# Reading an antibody interface with a RelE/ParE family toxin

The starting design is an antibody Fv, made of a heavy and a light variable domain, modelled against a helical face of its target. That target is a type II toxin-antitoxin system RelE/ParE family toxin from an unclassified Aquirufa, or possibly one domain of it.

Target sequence: MTCYKIHSAPLVYAELNGSVLWYNRQAAQLGGHFLKQISNSIGLISQFPHVTYIRYSPQIRCCIISHFPYMIHYQVDEGKQAIYIIAILHMRRKGSER

Starting design: VH: QVQLVQSGAEVKKPGSSVKVSCKASGGSLSDERISWVRQAPGQGLEWMGWILVSYGAANYAQKFQGRVIITADESSNTAYMELNSLKSEDTAVYYCAKDEWLLDTGSGYDYISALDIWGQGTMVTVSS VL: DIVLTQTPLSLPVSLGDQASISCRSSQSVEEDFFGIQLHWYLQKPGQSPKLLIYKVSNRLSGVPDRFSGSGSGTDFTLKISRVEAEDLGVYFCSQKENFKSITFGAGTKLELK

In silico complex, binder last:
Amino acid sequence: MTCYKIHSAPLVYAELNGSVLWYNRQAAQLGGHFLKQISNSIGLISQFPHVTYIRYSPQIRCCIISHFPYMIHYQVDEGKQAIYIIAILHMRRKGSER
Amino acid sequence: QVQLVQSGAEVKKPGSSVKVSCKASGGSLSDERISWVRQAPGQGLEWMGWILVSYGAANYAQKFQGRVIITADESSNTAYMELNSLKSEDTAVYYCAKDEWLLDTGSGYDYISALDIWGQGTMVTVSS
Amino acid sequence: DIVLTQTPLSLPVSLGDQASISCRSSQSVEEDFFGIQLHWYLQKPGQSPKLLIYKVSNRLSGVPDRFSGSGSGTDFTLKISRVEAEDLGVYFCSQKENFKSITFGAGTKLELK
């Protein structure tokens, strides 16, 4: 139906790029495959913001990334039809500082 | 490099439907986003919608909502656009295109949401 | 929805002229998650459109350096320093609003006087 507008802080993007670089050092083009899955997941939640369930109170949702042990942590603002990407984290780092 | 090859030209009557195919070669459509764009004779480009192939999730331009259906079949490596209730105003060339690509920067990737690989286009003529 | 307004709609030139094409957005073009997705395409007669400039100012590989893109906010410009015959055709700007939709300008036809 309606795709929601995607917002995020620059820090989220910078940390994502670090993970992409790390994957590229593990195998040729693996960072590209990772980034493609991130992009596809963002596209999915922009169209179906409630396809996932709430993991953290209040109302932080998580989208599992296909083929990679990462999650997109996001909130939905229904009034603005917007999604706020809070973090893209390895599953062992869910929402907490180190 | 991926190439997109579309089905041949079609002549349709008003009120009928058309289904245009877009087959990929030289690469898989899985995990790709495919857009459909049309161009009426002598007119500009008009985005119709996209599909996330692996999810089968499609998003449509408001103008076409309710008339267009975009699908994909991963096993045949083919995307489809179906336009229903055709009118003479739907006479156009219909294109499929890859909606994203990654530029290897040497130190990572630059993600670009642009139509870099286009099919050859499919002329659909709607005439009574 | 964002509207892109291109000016001029027709740009007659002589070979060797400088050409300048404007693309104005109805709203400020903000970065999406992966940066500003404002692009320029060239369509020659009987052909599919071809990407020329991505993300405002970046030339695609094989695009001559006589092409340059610039702009920010609502105002974007494509310049050709010395028009050659192969540059003739219709130029489109486009913008992607996050992961939602693609908007095209109406096109600018670069043609000989």
């Amino acid at each position: 139906m309606t795709c929601y507008k995607i917002h995020s802080a620059p820090l989220v993007y910078a940390e994502l790029n670090g993970s992409v670089l790390w994957y590229n050092r593990q195998a040729a083009q693996l960072g590209g495959h990772f980034l493609k899955q991130i992009s596809n997941s963002i596209g999915l939640i922009s169209q179906f913001p409630h396809v996932t369930y709430i993991r953290y109170s209040p109302q932080i949702r998580c989208c599992i990334i296909s083929h990679f042990p990462y999650m997109i942590h996001y909130q939905v603002d229904e009034g603005k039809q917007a999604i706020y990407i809070i973090a893209i984290l390895h599953m062992r780092r869910k929402g907490s500082e180190r | 490099q991926v190439q997109l090859v579309q089905s041949g030209a079609e002549v349709k009557k008003p009120g009928s439907s058309v289904k245009v195919s877009c087959k990929a070669s030289g690469g898989s459509l899985s995990d790709e986003r495919i857009s459909w764009v049309r161009q009426a004779p002598g007119q500009g480009l008009e985005w119709m919608g996209w599909i996330l192939v692996s999810y089968g999730a499609a998003n449509y331009a408001q103008k076409f909502q309710g008339r267009v259906i975009i699908t994909a079949d991963e096993s045949s490596n083919t995307a489809y656009m179906e336009l229903n209730s055709l009118k003479s105003e739907d006479t156009a060339v219909y294109y499929c295109a890859k909606d994203e690509w990654l530029l290897d920067t040497g130190s990572g990737y630059d993600y670009i949401s642009a139509l870099d690989i286009w099919g050859q286009g499919t002329m659909v003529t709607v005439s009574s | 929805d964002i509207v892109l307004t291109q000016t001029p709609l027709s740009l007659p030139v002589s070979l060797g002229d400088q050409a300048s094409i404007s693309c104005r957005s109805s709203q400020s073009v903000e970065e999406d998650f992966f940066g500003i997705q404002l692009h320029w395409y060239l369509q020659k007669p009987g052909q599919s459109p071809k990407l020329l400039i991505y993300k405002v100012s970046n030339r695609l590989s094989g695009v001559p350096d006589r092409f340059s893109g610039s702009g920010s906010g609502t105002d974007f410009t494509l310049k050709i320093s010395r028009v050659e015959a192969e540059d003739l055709g219709v130029y489109f700007c486009s913008q992607k609003e996050n992961f939602k939709s693609i908007t095209f300008g109406a096109g600018t036809k670069l043609e000989l006087k």

Numbering is sequential along each chain, with no antibody scheme applied. The heavy chain's CDR-H1 and CDR-H2 loops meet target Lys36, Gln37, Asn40, Leu44 and Gln47, while CDR-H3 lies against Asn24 and the stretch from Gly31 to Ser39. The light chain covers hydrophobic target residues such as Tyr13 and Ile42 and reaches the strand holding Lys5 and Ile6.

Every structure and effect on binding here is computed from a modelled interface, not measured. Each mutant is built from, and compared with, the working design, meaning the best one so far.

## 1. Heavy Tyr55Phe

Does heavy Tyr55Phe bring stronger predicted binding than the starting design? No, predicted binding weakens, so the start remains the working design.

Tyr55, in CDR-H2, rests against target Asn40 and Leu44. Phenylalanine keeps the ring and drops the hydroxyl, but the mutant yields no reliable pose. The hydroxyl may suit this partly polar surface, though there are no new contacts to check that against.

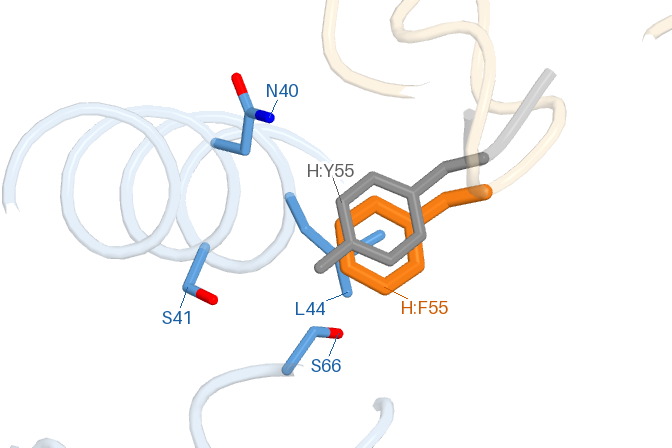
Heavy Tyr55Phe beside target Asn40, Ser41, Leu44 and Ser66, with the old side chain gray, the new one orange and the target's residues blue. Only one of the repeated predictions is pictured each time, with dashes for its possible hydrogen bonds; the text follows the consensus of the predictions, so the two can differ.

## 2. Heavy Ser54Gln

Does the heavy Ser54Gln mutant weaken or strengthen the modelled association with the target? It strengthens it greatly, and Gln54 enters the working design.

Ser54, in CDR-H2, has no lasting contact with the target. Glutamine hydrogen-bonds to target Gln37 and Asn40 on the helix and to Ser66 in a loop. Its longer side chain ends in an amide that both donates and accepts hydrogen bonds, which probably lets it join a polar cluster beyond serine's reach.

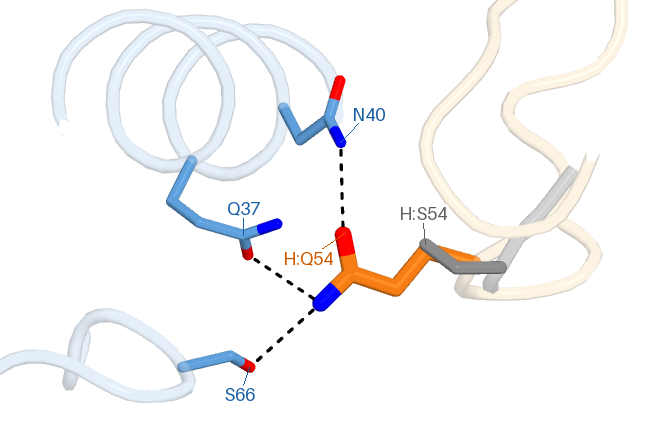
Heavy Ser54Gln with target Gln37, Asn40 and Ser66.

## 3. Heavy Leu102Trp

Is predicted binding better after heavy Leu102Trp, or not? Better, yes, and the mutation is carried forward.

Leu102, in CDR-H3, touches target Gly32 and Leu35. Tryptophan spreads across Leu35, Lys36 and Ser39, with hydrogen bonds to Ser39 and the Leu35 backbone. Nearby, heavy Tyr109 gains a bond to the target's Gly32 backbone, while heavy Tyr111 loses its bond to Ser39. A broad ring bearing an NH group seems well matched to this mix of nonpolar and polar surface.

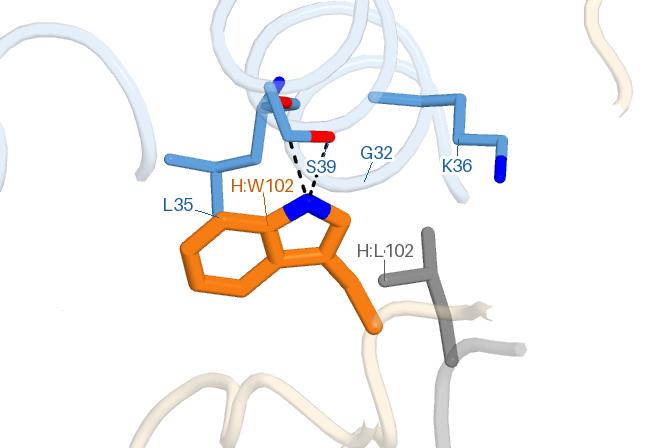
Heavy Leu102Trp with target Gly32, Leu35, Lys36 and Ser39.

## 4. Heavy Glu100Tyr

Is heavy Glu100Tyr expected to give stronger binding than the working design? No, predicted binding weakens sharply, and Glu100 stays.

This CDR-H3 glutamate forms a salt bridge with target Lys36 and hydrogen-bonds to Ser39. Tyrosine leans on Lys36 and bonds to Asn40, but has no negative charge to offer the lysine. Heavy Trp102 also loses its hydrogen bonds, so the cost likely combines a missing charge pair with a displaced neighbor.

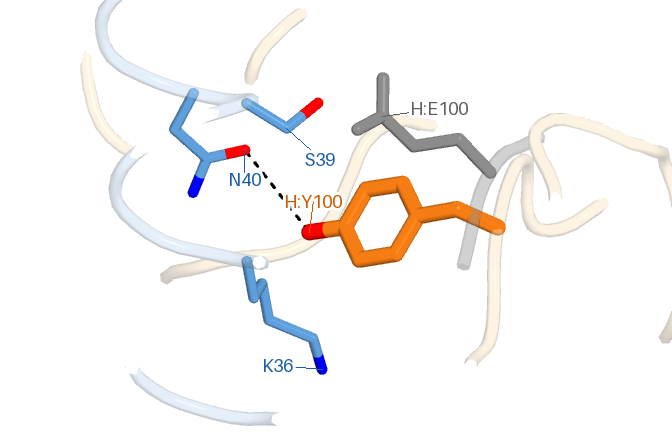
Heavy Glu100Tyr with target Lys36, Ser39 and Asn40.

## 5. Heavy Arg33Tyr

Does heavy Arg33Tyr weaken or strengthen the computed association? It strengthens it, and Tyr33 joins Gln54 and Trp102 in the working design.

Arg33, in CDR-H1, only grazes target Gly43. Tyrosine brushes Lys36, Ser39, Asn40 and Gly43 without settling firmly on any, and heavy Tyr55 picks up a hydrogen bond to target Ser66. These faint contacts explain little. Removing a positive charge from the vicinity of Lys36 may help.

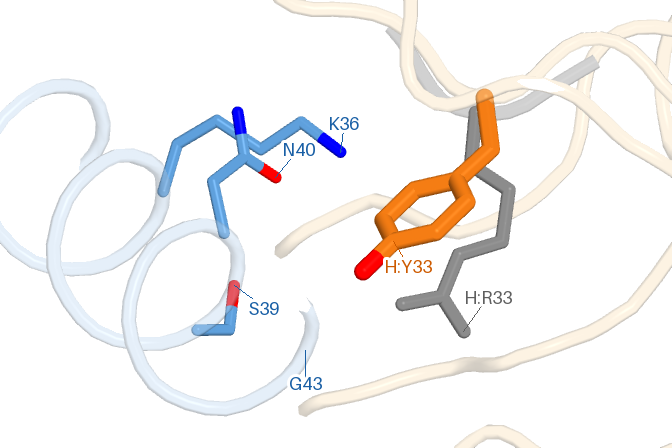
Heavy Arg33Tyr with target Lys36, Ser39, Asn40 and Gly43.

## 6. Heavy Ser30Arg

After heavy Ser30Arg, is modelled binding better or not? Not better; it is about the same, so Ser30 is retained.

Serine at this CDR-H1 position has no consistent target partner. Arginine reaches target His67, lying against it and forming a hydrogen bond. Meanwhile heavy Tyr55 loses its contacts with target Asn40 and Ser66, so the gain and the loss may cancel.

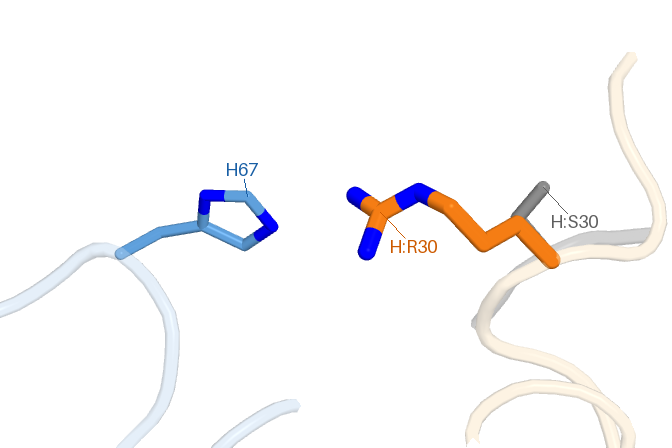
Heavy Ser30Arg with target His67.

## 7. Light Gln37Tyr

Does light Gln37Tyr lead to stronger predicted binding than the working design? No, the prediction is far weaker, and the mutant is set aside.

Neither side chain at this CDR-L1 position stays in contact with the target. Yet heavy Glu100 and Trp102 both lose their hold on target Lys36. The effect appears indirect: a bulky ring here may disturb the way the light chain supports CDR-H3.

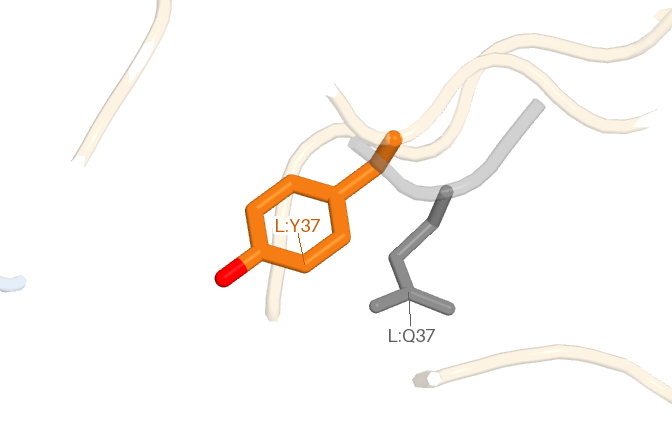
Light Gln37Tyr, with no target residue close enough to be drawn.

## 8. Heavy Tyr109Phe

Is the heavy Tyr109Phe mutant predicted to associate more weakly or more strongly? Much more weakly, so the working design keeps Tyr109.

This CDR-H3 tyrosine covers target Val20, Gly31, Gly32 and Leu35 and hydrogen-bonds to Asn24 and the Gly32 backbone. Phenylalanine still meets Val20, Asn24 and Leu35, and its backbone bonds to Asn17, but it leaves the glycines and loses the tyrosine's hydrogen bonds. Heavy Trp102 loses its bonds too. The hydroxyl probably helps fix the ring, and the loop around it, in place.

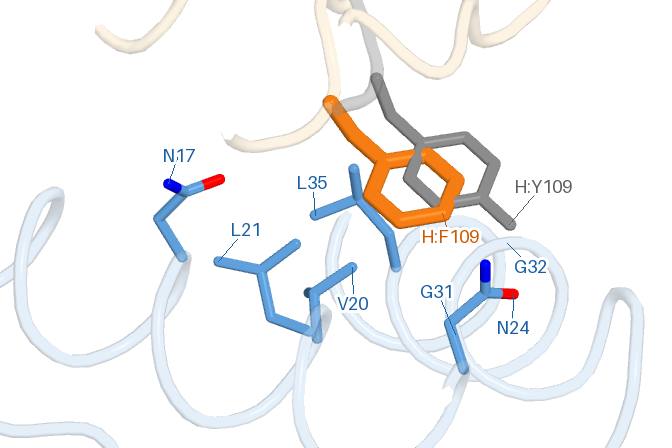
Heavy Tyr109Phe with target Asn17, Val20, Leu21, Asn24, Gly31, Gly32 and Leu35.

## 9. Heavy Trp102Leu

Is computed binding better after heavy Trp102Leu, or not? It is worse, and tryptophan stays.

The original leucine, now tested alongside heavy Tyr33, touches target Gly32, Leu35 and Lys36. Its side chain cannot replace tryptophan's hydrogen bonds to Ser39 and the Leu35 backbone, and the salt bridge from heavy Glu100 to Lys36 also disappears. As with mutant 3, nonpolar contact alone seems less suited to this spot.

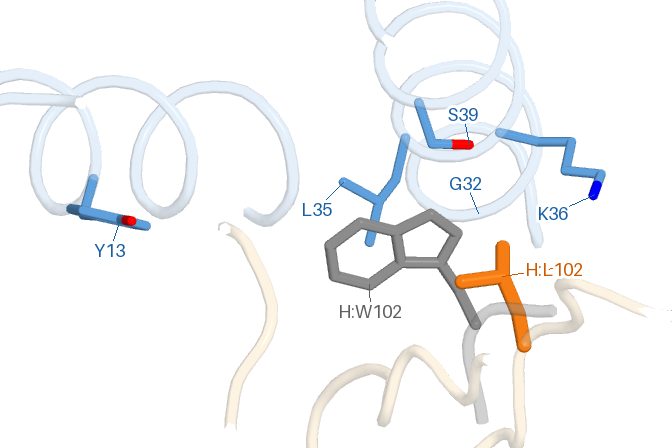
Heavy Trp102Leu with target Tyr13, Gly32, Leu35, Lys36 and Ser39.

## 10. Heavy Asp99Ile

Does heavy Asp99Ile bring about stronger modelled binding than the working design? No, modelled binding falls steeply, and Asp99 remains.

The aspartate, in CDR-H3, only skims target Lys36, and isoleucine has no stable target contact. Changes appear as far off as CDR-H2, where heavy Gln54 loses its bonds to target Gln37 and Ser66. Asp99 may shape its loop or add useful negative charge near the lysine; its direct contact is too slight to explain the result.

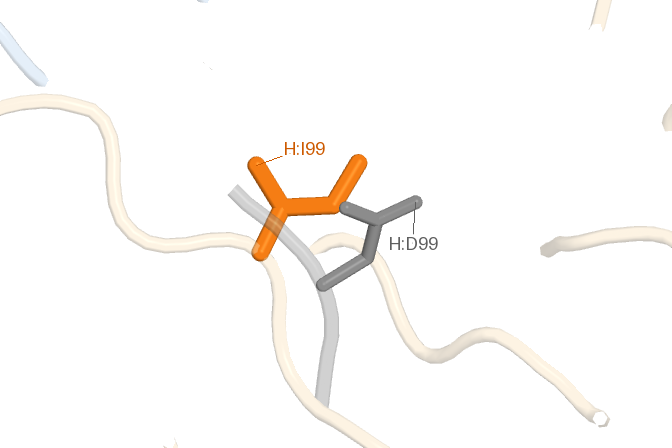
Heavy Asp99Ile, with no target residue near enough to show.

## 11. Heavy Asn59Phe

Does heavy Asn59Phe weaken or strengthen the predicted association? It weakens it, and the mutation is not kept.

Asn59, in CDR-H2, lightly touches target Met1, Cys3 and Gln47. Phenylalanine presses against the same residues, and light Lys100 gains a bond to the Cys3 backbone. However, heavy Glu32 loses its salt bridge to target Lys36. Extra packing by the target's N-terminus may shift the binder at the expense of a more valuable contact.

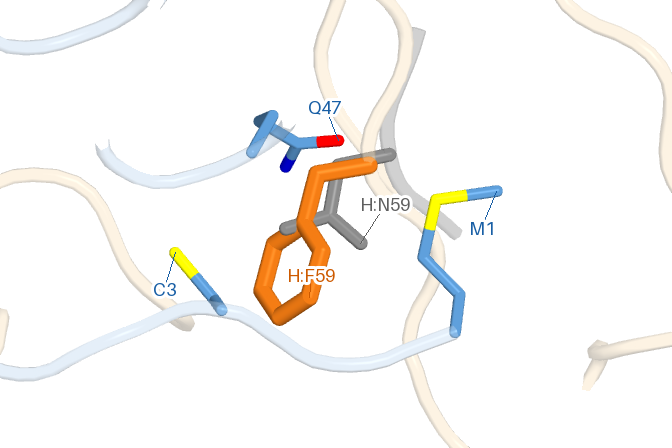
Heavy Asn59Phe with target Met1, Cys3 and Gln47.

## 12. Heavy Tyr109Asn

Is binding expected to be better after heavy Tyr109Asn, or not? It is predicted to be far worse, leaving the working design unchanged.

Asparagine keeps a hydrogen bond to target Asn24 and touches Gly32, but gives up Val20, Gly31, Leu35 and the bond to the Gly32 backbone. Heavy Trp102 again loses its hydrogen bonds. Together with mutant 8, this suggests that the site needs both the ring and the hydroxyl of tyrosine.

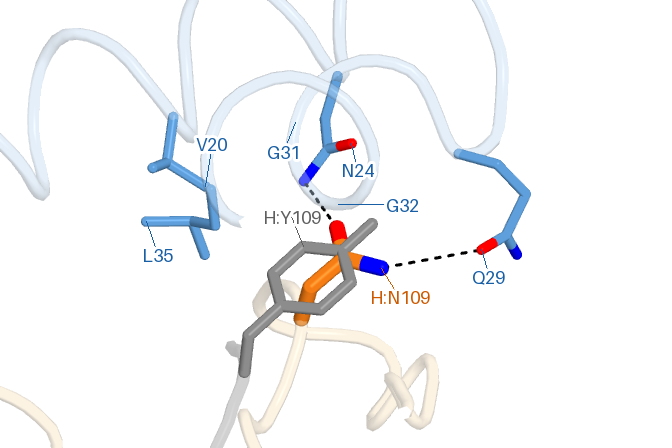
Heavy Tyr109Asn with target Val20, Asn24, Gln29, Gly31, Gly32 and Leu35.

## 13. Heavy Glu32Tyr

Does heavy Glu32Tyr produce stronger computed binding than the working design? No, computed binding is much weaker, so Glu32 is retained.

Glu32 forms a salt bridge from CDR-H1 to target Lys36. With tyrosine, the complex cannot be placed with confidence, so its contacts are unknown. Losing the lysine's charged partner is a plausible cause, as with heavy Glu100Tyr.

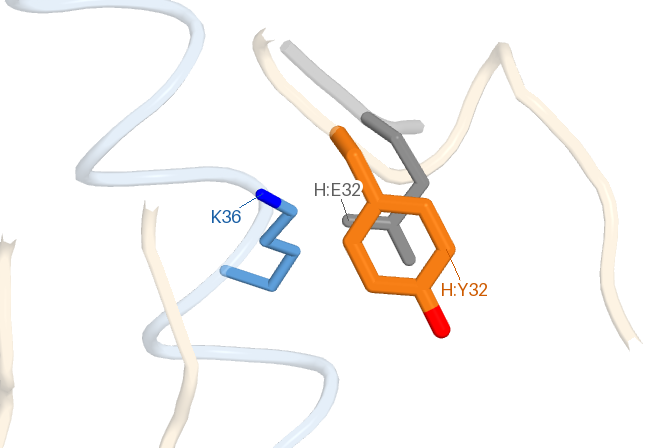
Heavy Glu32Tyr with target Lys36.

## 14. Heavy Tyr111Lys

Does the heavy Tyr111Lys mutant weaken or strengthen the modelled association? It weakens it greatly, and Tyr111 stays.

The tyrosine, in CDR-H3, lies against target Ser39. Lysine hydrogen-bonds to that serine, but heavy Glu100 loses its salt bridge to target Lys36 and heavy Trp102 loses its hydrogen bonds. The ring may brace these neighbors, and a new positive charge could compete with Lys36 for the glutamate.

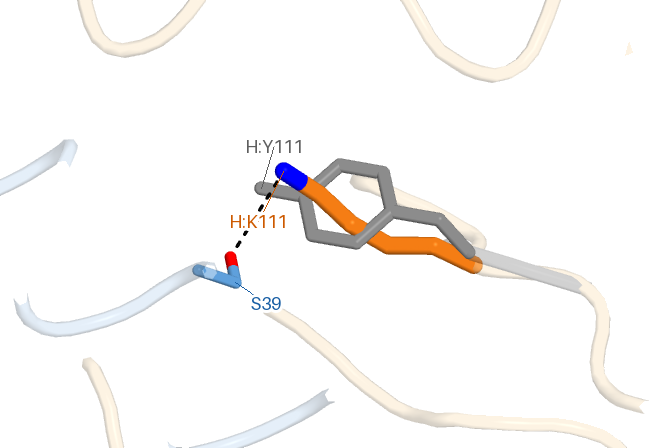
Heavy Tyr111Lys with target Ser39.

## 15. Heavy Trp102Tyr

Is predicted binding better after heavy Trp102Tyr, or not? It is worse by a wide margin, and Trp102 is kept.

Tyrosine packs only against target Gly32, giving up tryptophan's contacts with Leu35, Lys36 and Ser39. Heavy Tyr111 gains contacts with Leu35 and Lys36, but heavy Glu100 loses its salt bridge. Since leucine and tyrosine both fall short, tryptophan's particular shape and NH placement seem to matter more than simply being hydrophobic or aromatic.

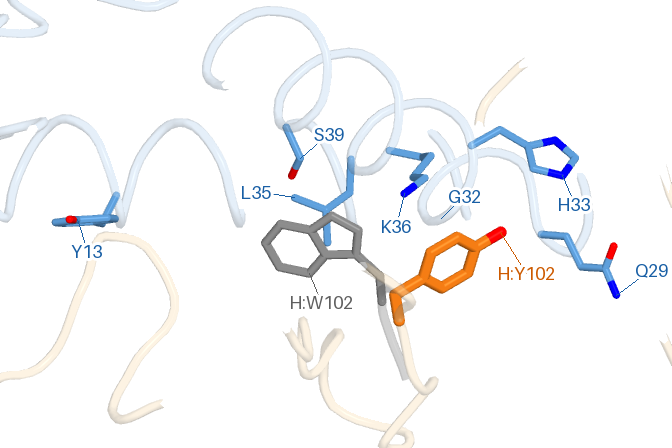
Heavy Trp102Tyr with target Tyr13, Gln29, Gly32, His33, Leu35, Lys36 and Ser39.

## 16. Heavy Leu52Asn

Is heavy Leu52Asn predicted to bring stronger binding than the working design? No, predicted binding weakens severely, and Leu52 remains.

Leu52, in CDR-H2, sits against target Asn40. Asparagine trades that packing for a hydrogen bond to the same residue. Elsewhere, heavy Tyr55 loses its bond to target Ser66, and heavy Glu100 its salt bridge to Lys36. Leucine's nonpolar bulk may seat the loop in a way that the new bond cannot.

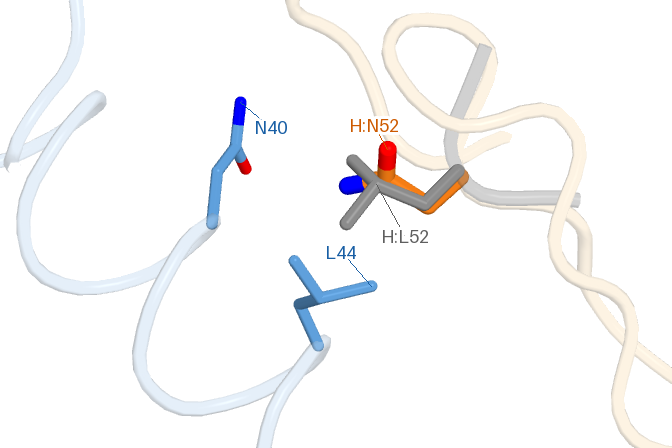
Heavy Leu52Asn with target Asn40 and Leu44.

## The final design

The best design overall is the one from mutant 5, carrying heavy Arg33Tyr, Ser54Gln and Leu102Trp. It is predicted to bind far better than the start, and its interface is modelled with confidence.

Final design: VH: QVQLVQSGAEVKKPGSSVKVSCKASGGSLSDEYISWVRQAPGQGLEWMGWILVQYGAANYAQKFQGRVIITADESSNTAYMELNSLKSEDTAVYYCAKDEWWLDTGSGYDYISALDIWGQGTMVTVSS VL: DIVLTQTPLSLPVSLGDQASISCRSSQSVEEDFFGIQLHWYLQKPGQSPKLLIYKVSNRLSGVPDRFSGSGSGTDFTLKISRVEAEDLGVYFCSQKENFKSITFGAGTKLELK

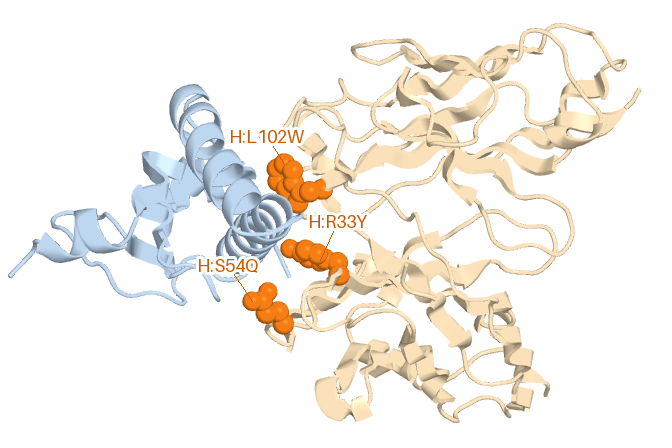
The whole final complex, with the target pale blue, the binder pale orange and the side chains that differ from the start as orange spheres.

## What this target wants from a binder

The predictions favor negative charge around target Lys36, supplied by heavy Glu32 and Glu100 and perhaps supported by Asp99. Many of the weaker mutants lose a salt bridge to this lysine, even when the mutation lies elsewhere.

Along the helical surface, they favor large rings that also form hydrogen bonds: tryptophan at heavy 102 over target Leu35 to Ser39, and tyrosine at heavy 109 between target Asn24 and Gly32. Tyrosine is also preferred to the alternative tried at each of heavy 33, 55 and 111. The polar cluster of target Gln37, Asn40 and Ser66 suits a long amide at heavy 54, with nonpolar Leu52 alongside. Light Phe33, Phe34 and Phe99 cover target Tyr13, Ile42 and Ile6 in the final model, though no mutant tests them.

The predictions argue against replacing those acidic residues with uncharged ones, stripping the hydroxyl from heavy Tyr55 or Tyr109, placing lysine at heavy 111, or adding a ring at heavy 59 or light 37. A new contact appears most useful when it leaves the network around target Lys36 intact.